# A nanobody against a Thermoproteus coat protein domain

The starting design is a nanobody that lays its CDR loops across a mostly helical patch of its target, the Sulfolobus virus coat protein C-terminal domain-containing protein from an unclassified Thermoproteus. Nothing here is measured in a lab: every structure and outcome is computed.

Target, possibly one domain of the protein: MPKRKAPDNLVGETISRILDRCGVAGPMRATYHGFGRKIWSIAQKHGDQSSINDAIAQYQTHYGANPEILKIITESLLKLNYT

Starting nanobody: QVQLQESGGGLVQAGSSLRLACAATGSSFFIIQMGWYRQAPGKQRGMVAIITLTGRTKYADSVKGRFTISRDNAKNTVYLQMNSLKPEDTATYYCHADVLTITPGGTLDYDYWGQGTQVTVSS

Numbering is sequential along each chain, with no antibody scheme. In CDR1, Phe30 rests on the target's Lys71, Ile72 and Glu75, and Ile32 on its Arg21 and Cys22. CDR2's Leu53 and the framework's Asn73 meet target Glu68. CDR3 surrounds target Arg21 with Asp98, Leu100 and Asp109, while Ile102 and Pro104 reach target Lys79. Each mutant is compared with the parent, meaning the best design so far.

## Across the three loops

The first mutant has tyrosine in place of Phe30, serine in place of both Thr54 and Thr103, and tyrosine in place of Pro104. Besides the Phe30 and Pro104 contacts above, Thr54 grazes the target's Asn66 and Thr103 its Lys79. Once these edits are introduced, the predicted interaction strengthens, and this becomes the parent.

Tyr30 hydrogen-bonds to target Glu75, and Tyr104 lies on target Lys79 and Tyr82. Ser54 and nearby Thr52 hydrogen-bond to the backbone of the target's Cys22–Gly23 turn, while Ser103 stays peripheral. Several changes could help, and none can be credited alone.

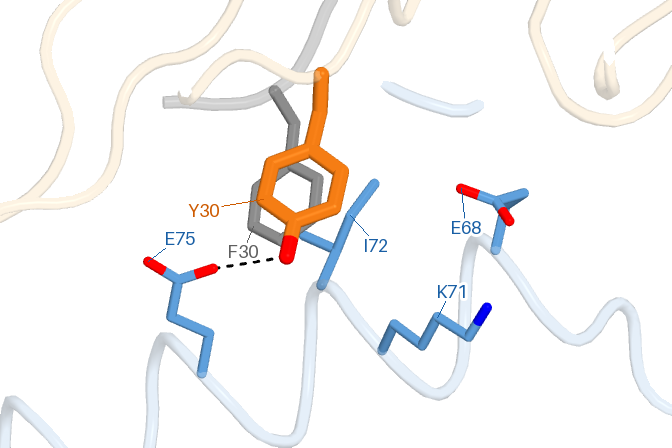
Tyrosine in place of Phe30, with the old side chain gray, the new one orange, and target Glu68, Lys71, Ile72 and Glu75 blue. In every panel, a dashed line is a polar contact in that particular model; the text counts only contacts that most of the models share.

Next come asparagine in place of Tyr30, proline in place of Leu53 and glycine in place of Arg56. On the target, Tyr30 holds Ile72 and Glu75, and Arg56 touches Gly23. Leu53 covers target Cys22, Glu68 and Ile69, with a backbone hydrogen bond to Asn66. When these edits are applied, binding should weaken sharply, so the parent stays.

No reliable pose emerges. Losing an aromatic ring and restricting the CDR2 backbone are both plausible causes.

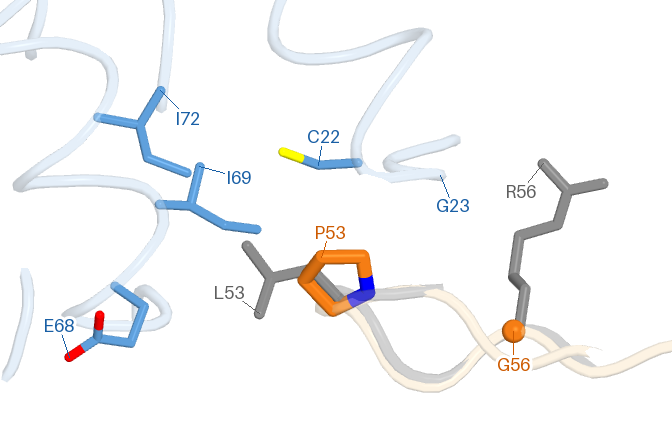
Proline in place of Leu53 and glycine in place of Arg56, overlaid on the parent's pose near target Cys22, Gly23, Glu68 and Ile69.

Another mutant puts threonine in place of Ser54, valine in place of Thr101 and proline in place of Tyr104. Ser54 sits on the target's turn and Tyr104 on its Lys79 and Tyr82, while Thr101 has no steady partner. Against the target, this mutant is predicted to perform worse than the parent and is dropped.

Its placement is uncertain. Because it undoes two earlier edits, Ser54, Tyr104 or both probably matter.

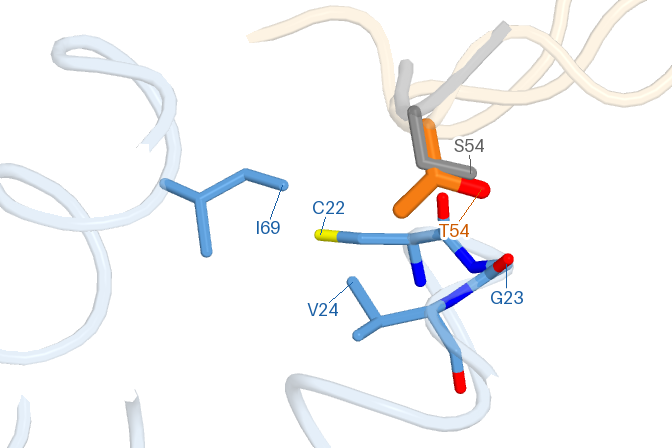
Threonine in place of Ser54, overlaid on the parent's pose beside target Cys22, Gly23, Val24 and Ile69.

## Around the target's Arg21 and Cys22

A single edit puts valine in place of Ile32, which leans on target Arg21 and Cys22. With it, the nanobody may well bind more avidly, as predicted, and Val32 is carried forward.

Valine keeps those partners, and Ser54 gives up some packing on target Gly23. The contacts don't explain the gain, though a slightly smaller branched side chain may fit more easily.

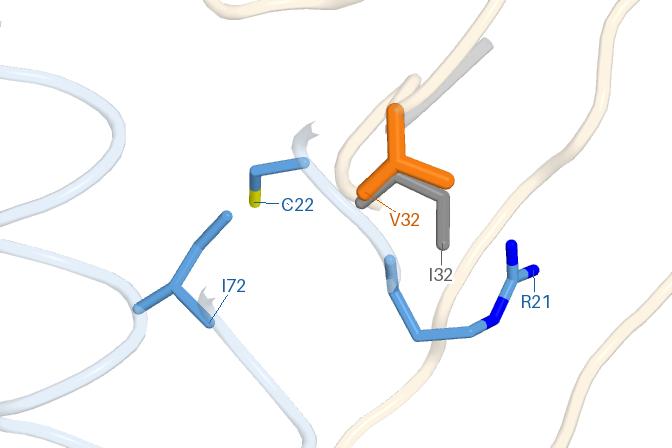
Valine in place of Ile32, beside target Arg21, Cys22 and Ile72.

Now take serine in place of Thr52, histidine in place of Ile102 and tryptophan in place of Ser103. Thr52 bonds to the target's Cys22 backbone, and Ser103 skims its Lys79. Ile102 lies along target Ile72, Glu75 and Ser76, its backbone bonding to Lys79. With these edits in place, predicted binding is far worse, and the parent stands.

The complex cannot be modelled with confidence. A polar ring may suit Ile102's spot poorly, but the other edits could equally be responsible.

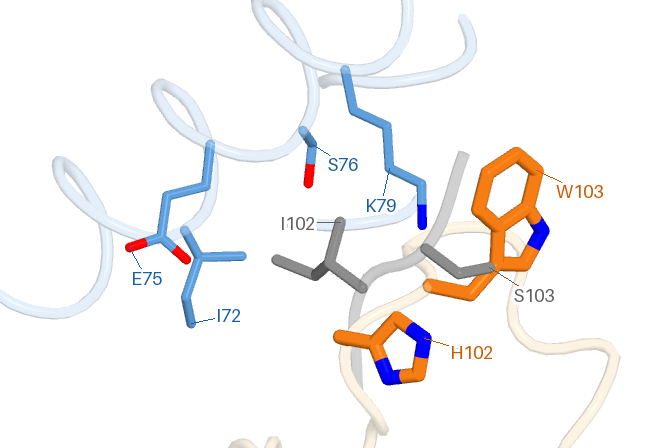
Histidine in place of Ile102 and tryptophan in place of Ser103, near target Ile72, Glu75, Ser76 and Lys79.

The next edit is glutamate in place of Asp98, which forms a salt bridge with target Arg21. This mutant's predicted affinity increases, making it the parent.

The salt bridge persists and no new partner appears. Glutamate's extra methylene may let the same charge reach the arginine with less strain.

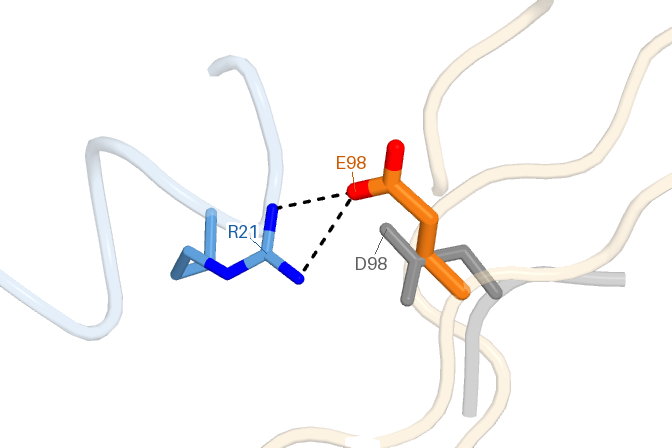
Glutamate in place of Asp98, with target Arg21.

## CDR2 and the target's turn

Here we have methionine in place of Leu53, threonine in place of Ser54, leucine in place of Ile102 and serine in place of Tyr104. The first two old residues grip the target's turn and the surface around its Ile69. The others cover the target from Ile72 out to Tyr82 and Thr83. Once these edits are introduced, the modelled interaction weakens greatly, and all are discarded.

There is no trustworthy pose to inspect. With both CDR2 and CDR3 disturbed, the loss cannot be assigned to one edit.

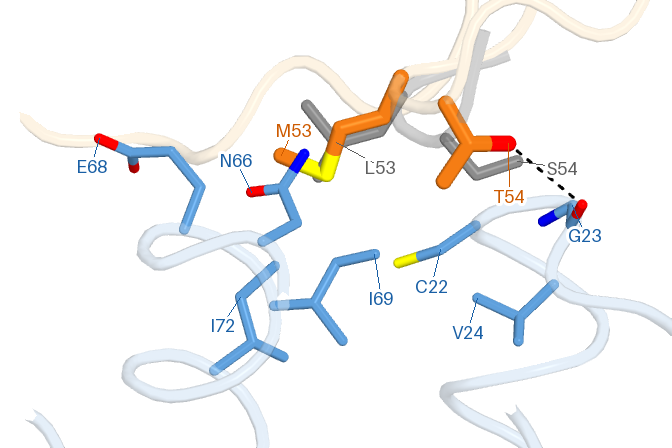
Methionine in place of Leu53 and threonine in place of Ser54, near target Cys22, Gly23, Asn66 and Ile69.

A subtler edit is isoleucine in place of Leu53, the residue covering target Cys22, Glu68 and Ile69. When it is applied, binding is expected to weaken, so leucine stays.

Isoleucine keeps the same partners and the backbone bond to target Asn66, and the binder's Asp109 even adds packing on target Arg21. The contacts offer no explanation, but branching closer to the backbone may fit less well.

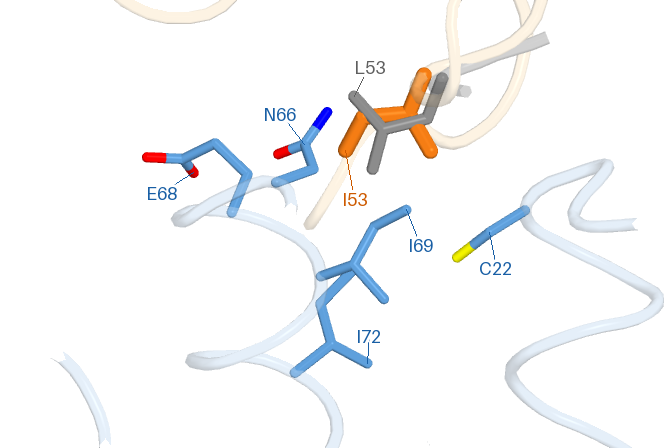
Isoleucine in place of Leu53, among target Cys22, Asn66, Glu68, Ile69 and Ile72.

Proline in place of Leu53 is then tried alone, replacing the residue that supplies that packing and the backbone bond to target Asn66. This mutant is predicted to perform far worse than the parent, which is retained.

No dependable pose results. Proline lacks a backbone NH, restricts the loop and has less reach than leucine, any of which could matter. This edit might have been enough to sink the earlier combination containing it.

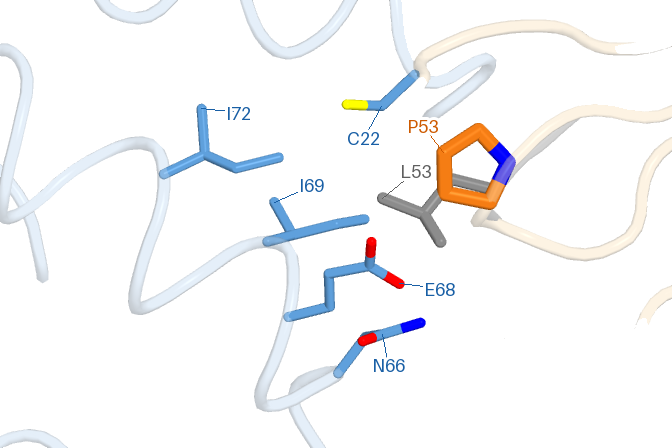
Proline in place of Leu53, with target Cys22, Asn66, Glu68, Ile69 and Ile72.

The next mutant combines threonine in place of Ser54, tryptophan in place of Tyr104 and asparagine in place of Gly105. Ser54 bonds to the target's turn, Tyr104 covers its Lys79, Tyr82 and Thr83, and Gly105 makes no lasting contact. With these edits, the nanobody is predicted to bind much less avidly, and the parent is unchanged.

Again the pose is unresolved. Every return to Thr54 has fared badly, but always alongside a change at position 104, so the two remain entangled.

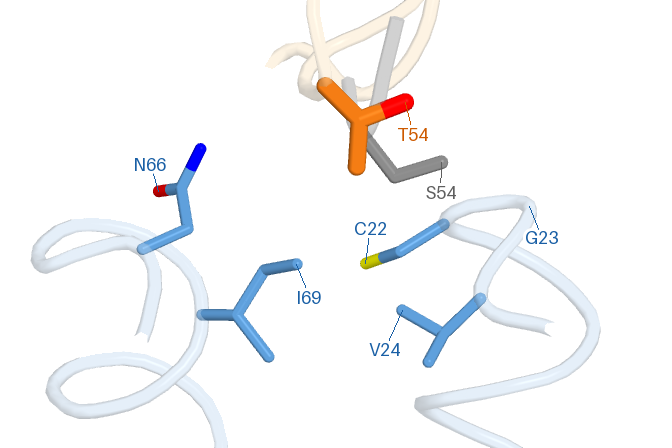
Threonine in place of Ser54, near target Cys22, Gly23, Val24, Asn66 and Ile69.

## The target's Arg17 helix and adjoining turn

In CDR3, isoleucine goes in place of Thr107, which hydrogen-bonds to target Arg17. With this edit, the nanobody plausibly binds better, going by the prediction, and Ile107 joins the parent.

The new side chain settles on target Ile18. Covering that hydrophobic residue is probably worth more than threonine's polar contact, which must compete with water.

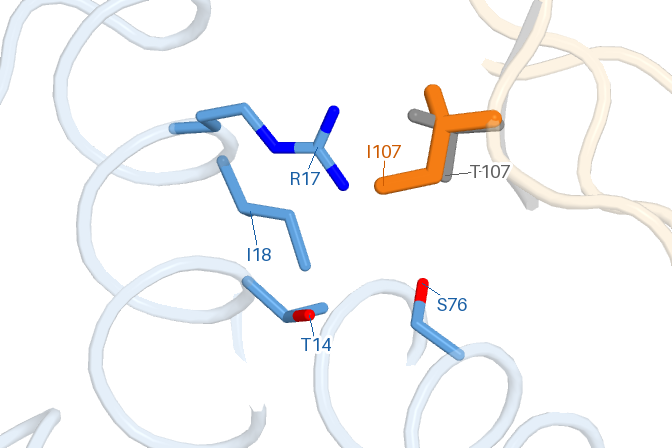
Isoleucine in place of Thr107, near target Thr14, Arg17, Ile18 and Ser76.

Back in CDR2, consider tyrosine in place of Thr52, leucine in place of Ser54 and phenylalanine in place of Arg56. Thr52 and Ser54 bond to the backbone of the target's turn, and Arg56 rests on its Gly23. This mutant's computed affinity decreases steeply, and it is set aside.

Neither new ring finds a steady partner. Leu54 touches target Val24, Asn66 and Ile69, but the hydrogen bonds to the turn vanish, and the binder's Val32 and Leu53 lose target Cys22. The added bulk seems to hold the nanobody off the turn.

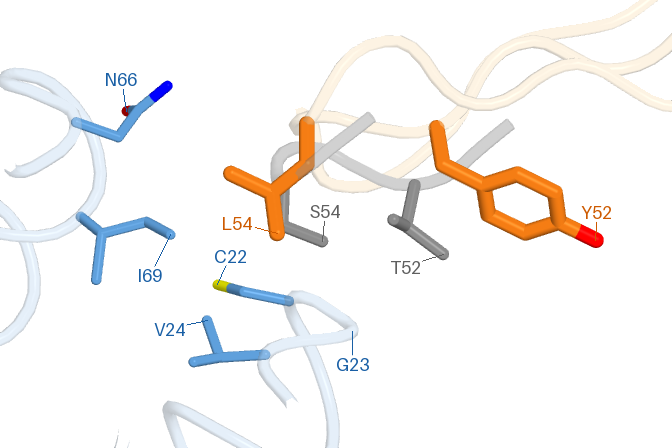
Leucine in place of Ser54 and tyrosine in place of Thr52, near target Cys22, Gly23, Val24, Asn66 and Ile69.

Another CDR3 mutant has arginine in place of Thr101, threonine in place of Ser103 and glutamate in place of Asp109. Thr101 has no stable contact, Ser103 brushes target Lys79, and Asp109 pairs with target Arg21. Once these edits are introduced, the predicted interaction strengthens, and all carry forward.

Glu109 bridges target Arg17 as well as Arg21, while the binder's Ile102 slips off target Ile72. Arg101 and Thr103 engage no more than their predecessors. The longer acid is therefore the likeliest contributor, although it is never tested alone.

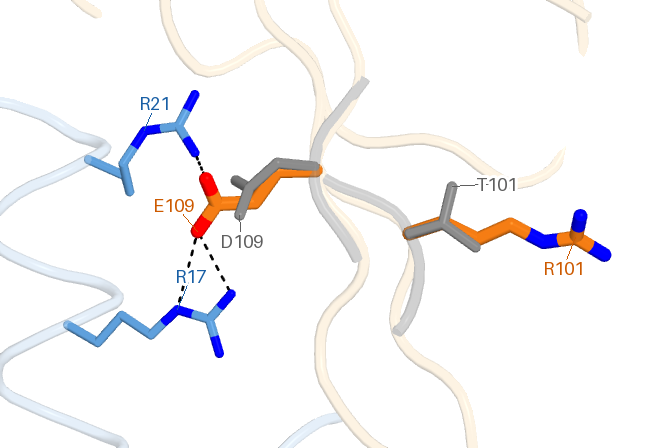
Glutamate in place of Asp109 and arginine in place of Thr101, with target Arg17 and Arg21.

## CDR1 and neighboring CDR2

Next is glycine in place of Val32, which sits against target Arg21 and Cys22. When this edit is applied, binding should weaken markedly, so valine remains.

Glycine makes no steady contact. Despite some new packing by Ile102 and Ile107, the binder loses Glu98's salt bridge, Tyr30's packing on target Glu75 and Ile107's backbone bond to target Arg17. Position 32 apparently needs enough bulk to brace its surroundings, with valine a better fit than isoleucine.

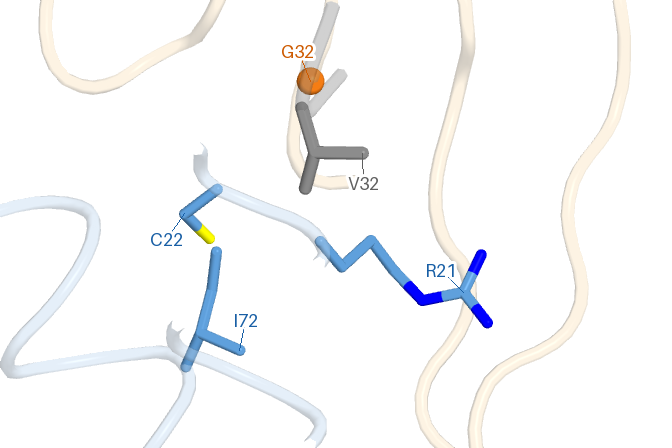
Glycine in place of Val32, beside target Arg21, Cys22 and Ile72.

Then comes methionine in place of Ser54, which bonds to the backbone of target Cys22 and Gly23 and touches Val24. This mutant is predicted to perform far worse than the parent and is not kept.

Methionine spreads over target Gly23, Val24, Asn66 and Ile69, but serine's hydrogen bonds disappear, along with those of the binder's Thr52 and Leu53. This single edit suggests that extra packing cannot replace a small polar residue letting CDR2 sit close.

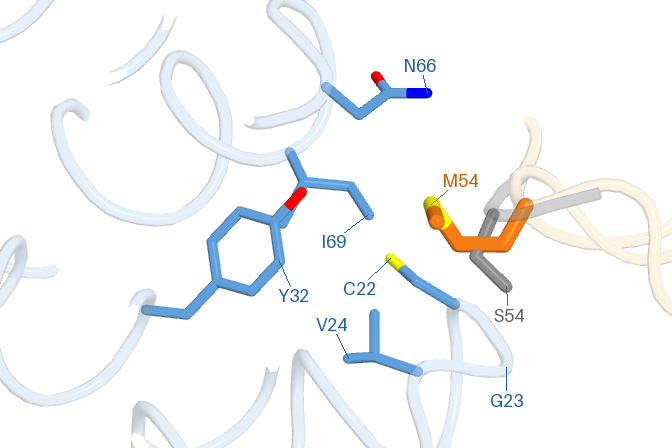
Methionine in place of Ser54, among the target's Cys22, Gly23, Val24, Tyr32, Asn66 and Ile69.

Another edit is valine in place of Tyr30, which lies on target Ile72 and Glu75 and hydrogen-bonds to the latter. With it, the nanobody is predicted to bind less avidly, and tyrosine stays.

Valine still touches target Ile72, which the binder's Ile102 also regains, but loses Glu75. It presumably misses both the ring's reach and the hydroxyl.

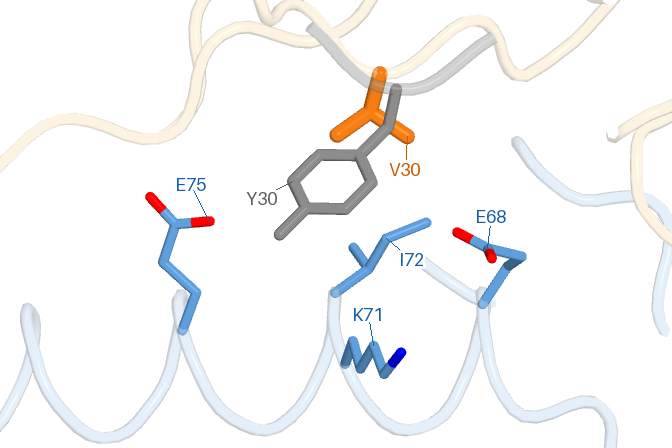
Valine in place of Tyr30, near target Glu68, Lys71, Ile72 and Glu75.

## The whole interface

The best design carries Tyr30, Val32, Ser54, Glu98, Arg101, Tyr104, Ile107 and Glu109, with Thr103 back as it began. Its predicted binding is far better than the start's, and its interface is modelled confidently.

Best design: QVQLQESGGGLVQAGSSLRLACAATGSSFYIVQMGWYRQAPGKQRGMVAIITLSGRTKYADSVKGRFTISRDNAKNTVYLQMNSLKPEDTATYYCHAEVLRITYGGILEYDYWGQGTQVTVSS

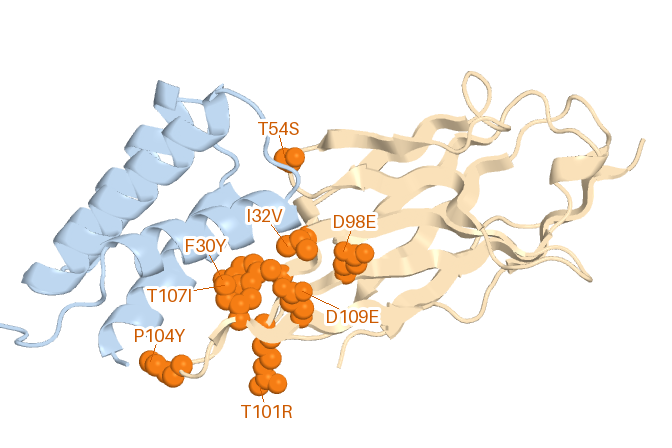
The whole final complex, with the target pale blue, the binder pale orange, and side chains differing from the start as orange spheres.

The predictions favor long acids at binder positions 98 and 109, facing the target's Arg21 and Arg17. They favor hydrophobic residues of the right shape: valine at 32, leucine at 53 and isoleucine at 107, with Leu100 and Ile102 retained. The target's Cys22–Gly23 turn appears to want small hydroxyl residues, Thr52 and Ser54, that can bond to its backbone. Tyrosine suits position 30, against target Glu75, and probably 104, against target Lys79 and Tyr82, though that position is never varied alone.

They argue against bulk at binder position 54, proline or isoleucine at 53, glycine at 32 and valine at 30. Above all, avoid trading the hydrogen bonds at the target's turn for more hydrophobic contact.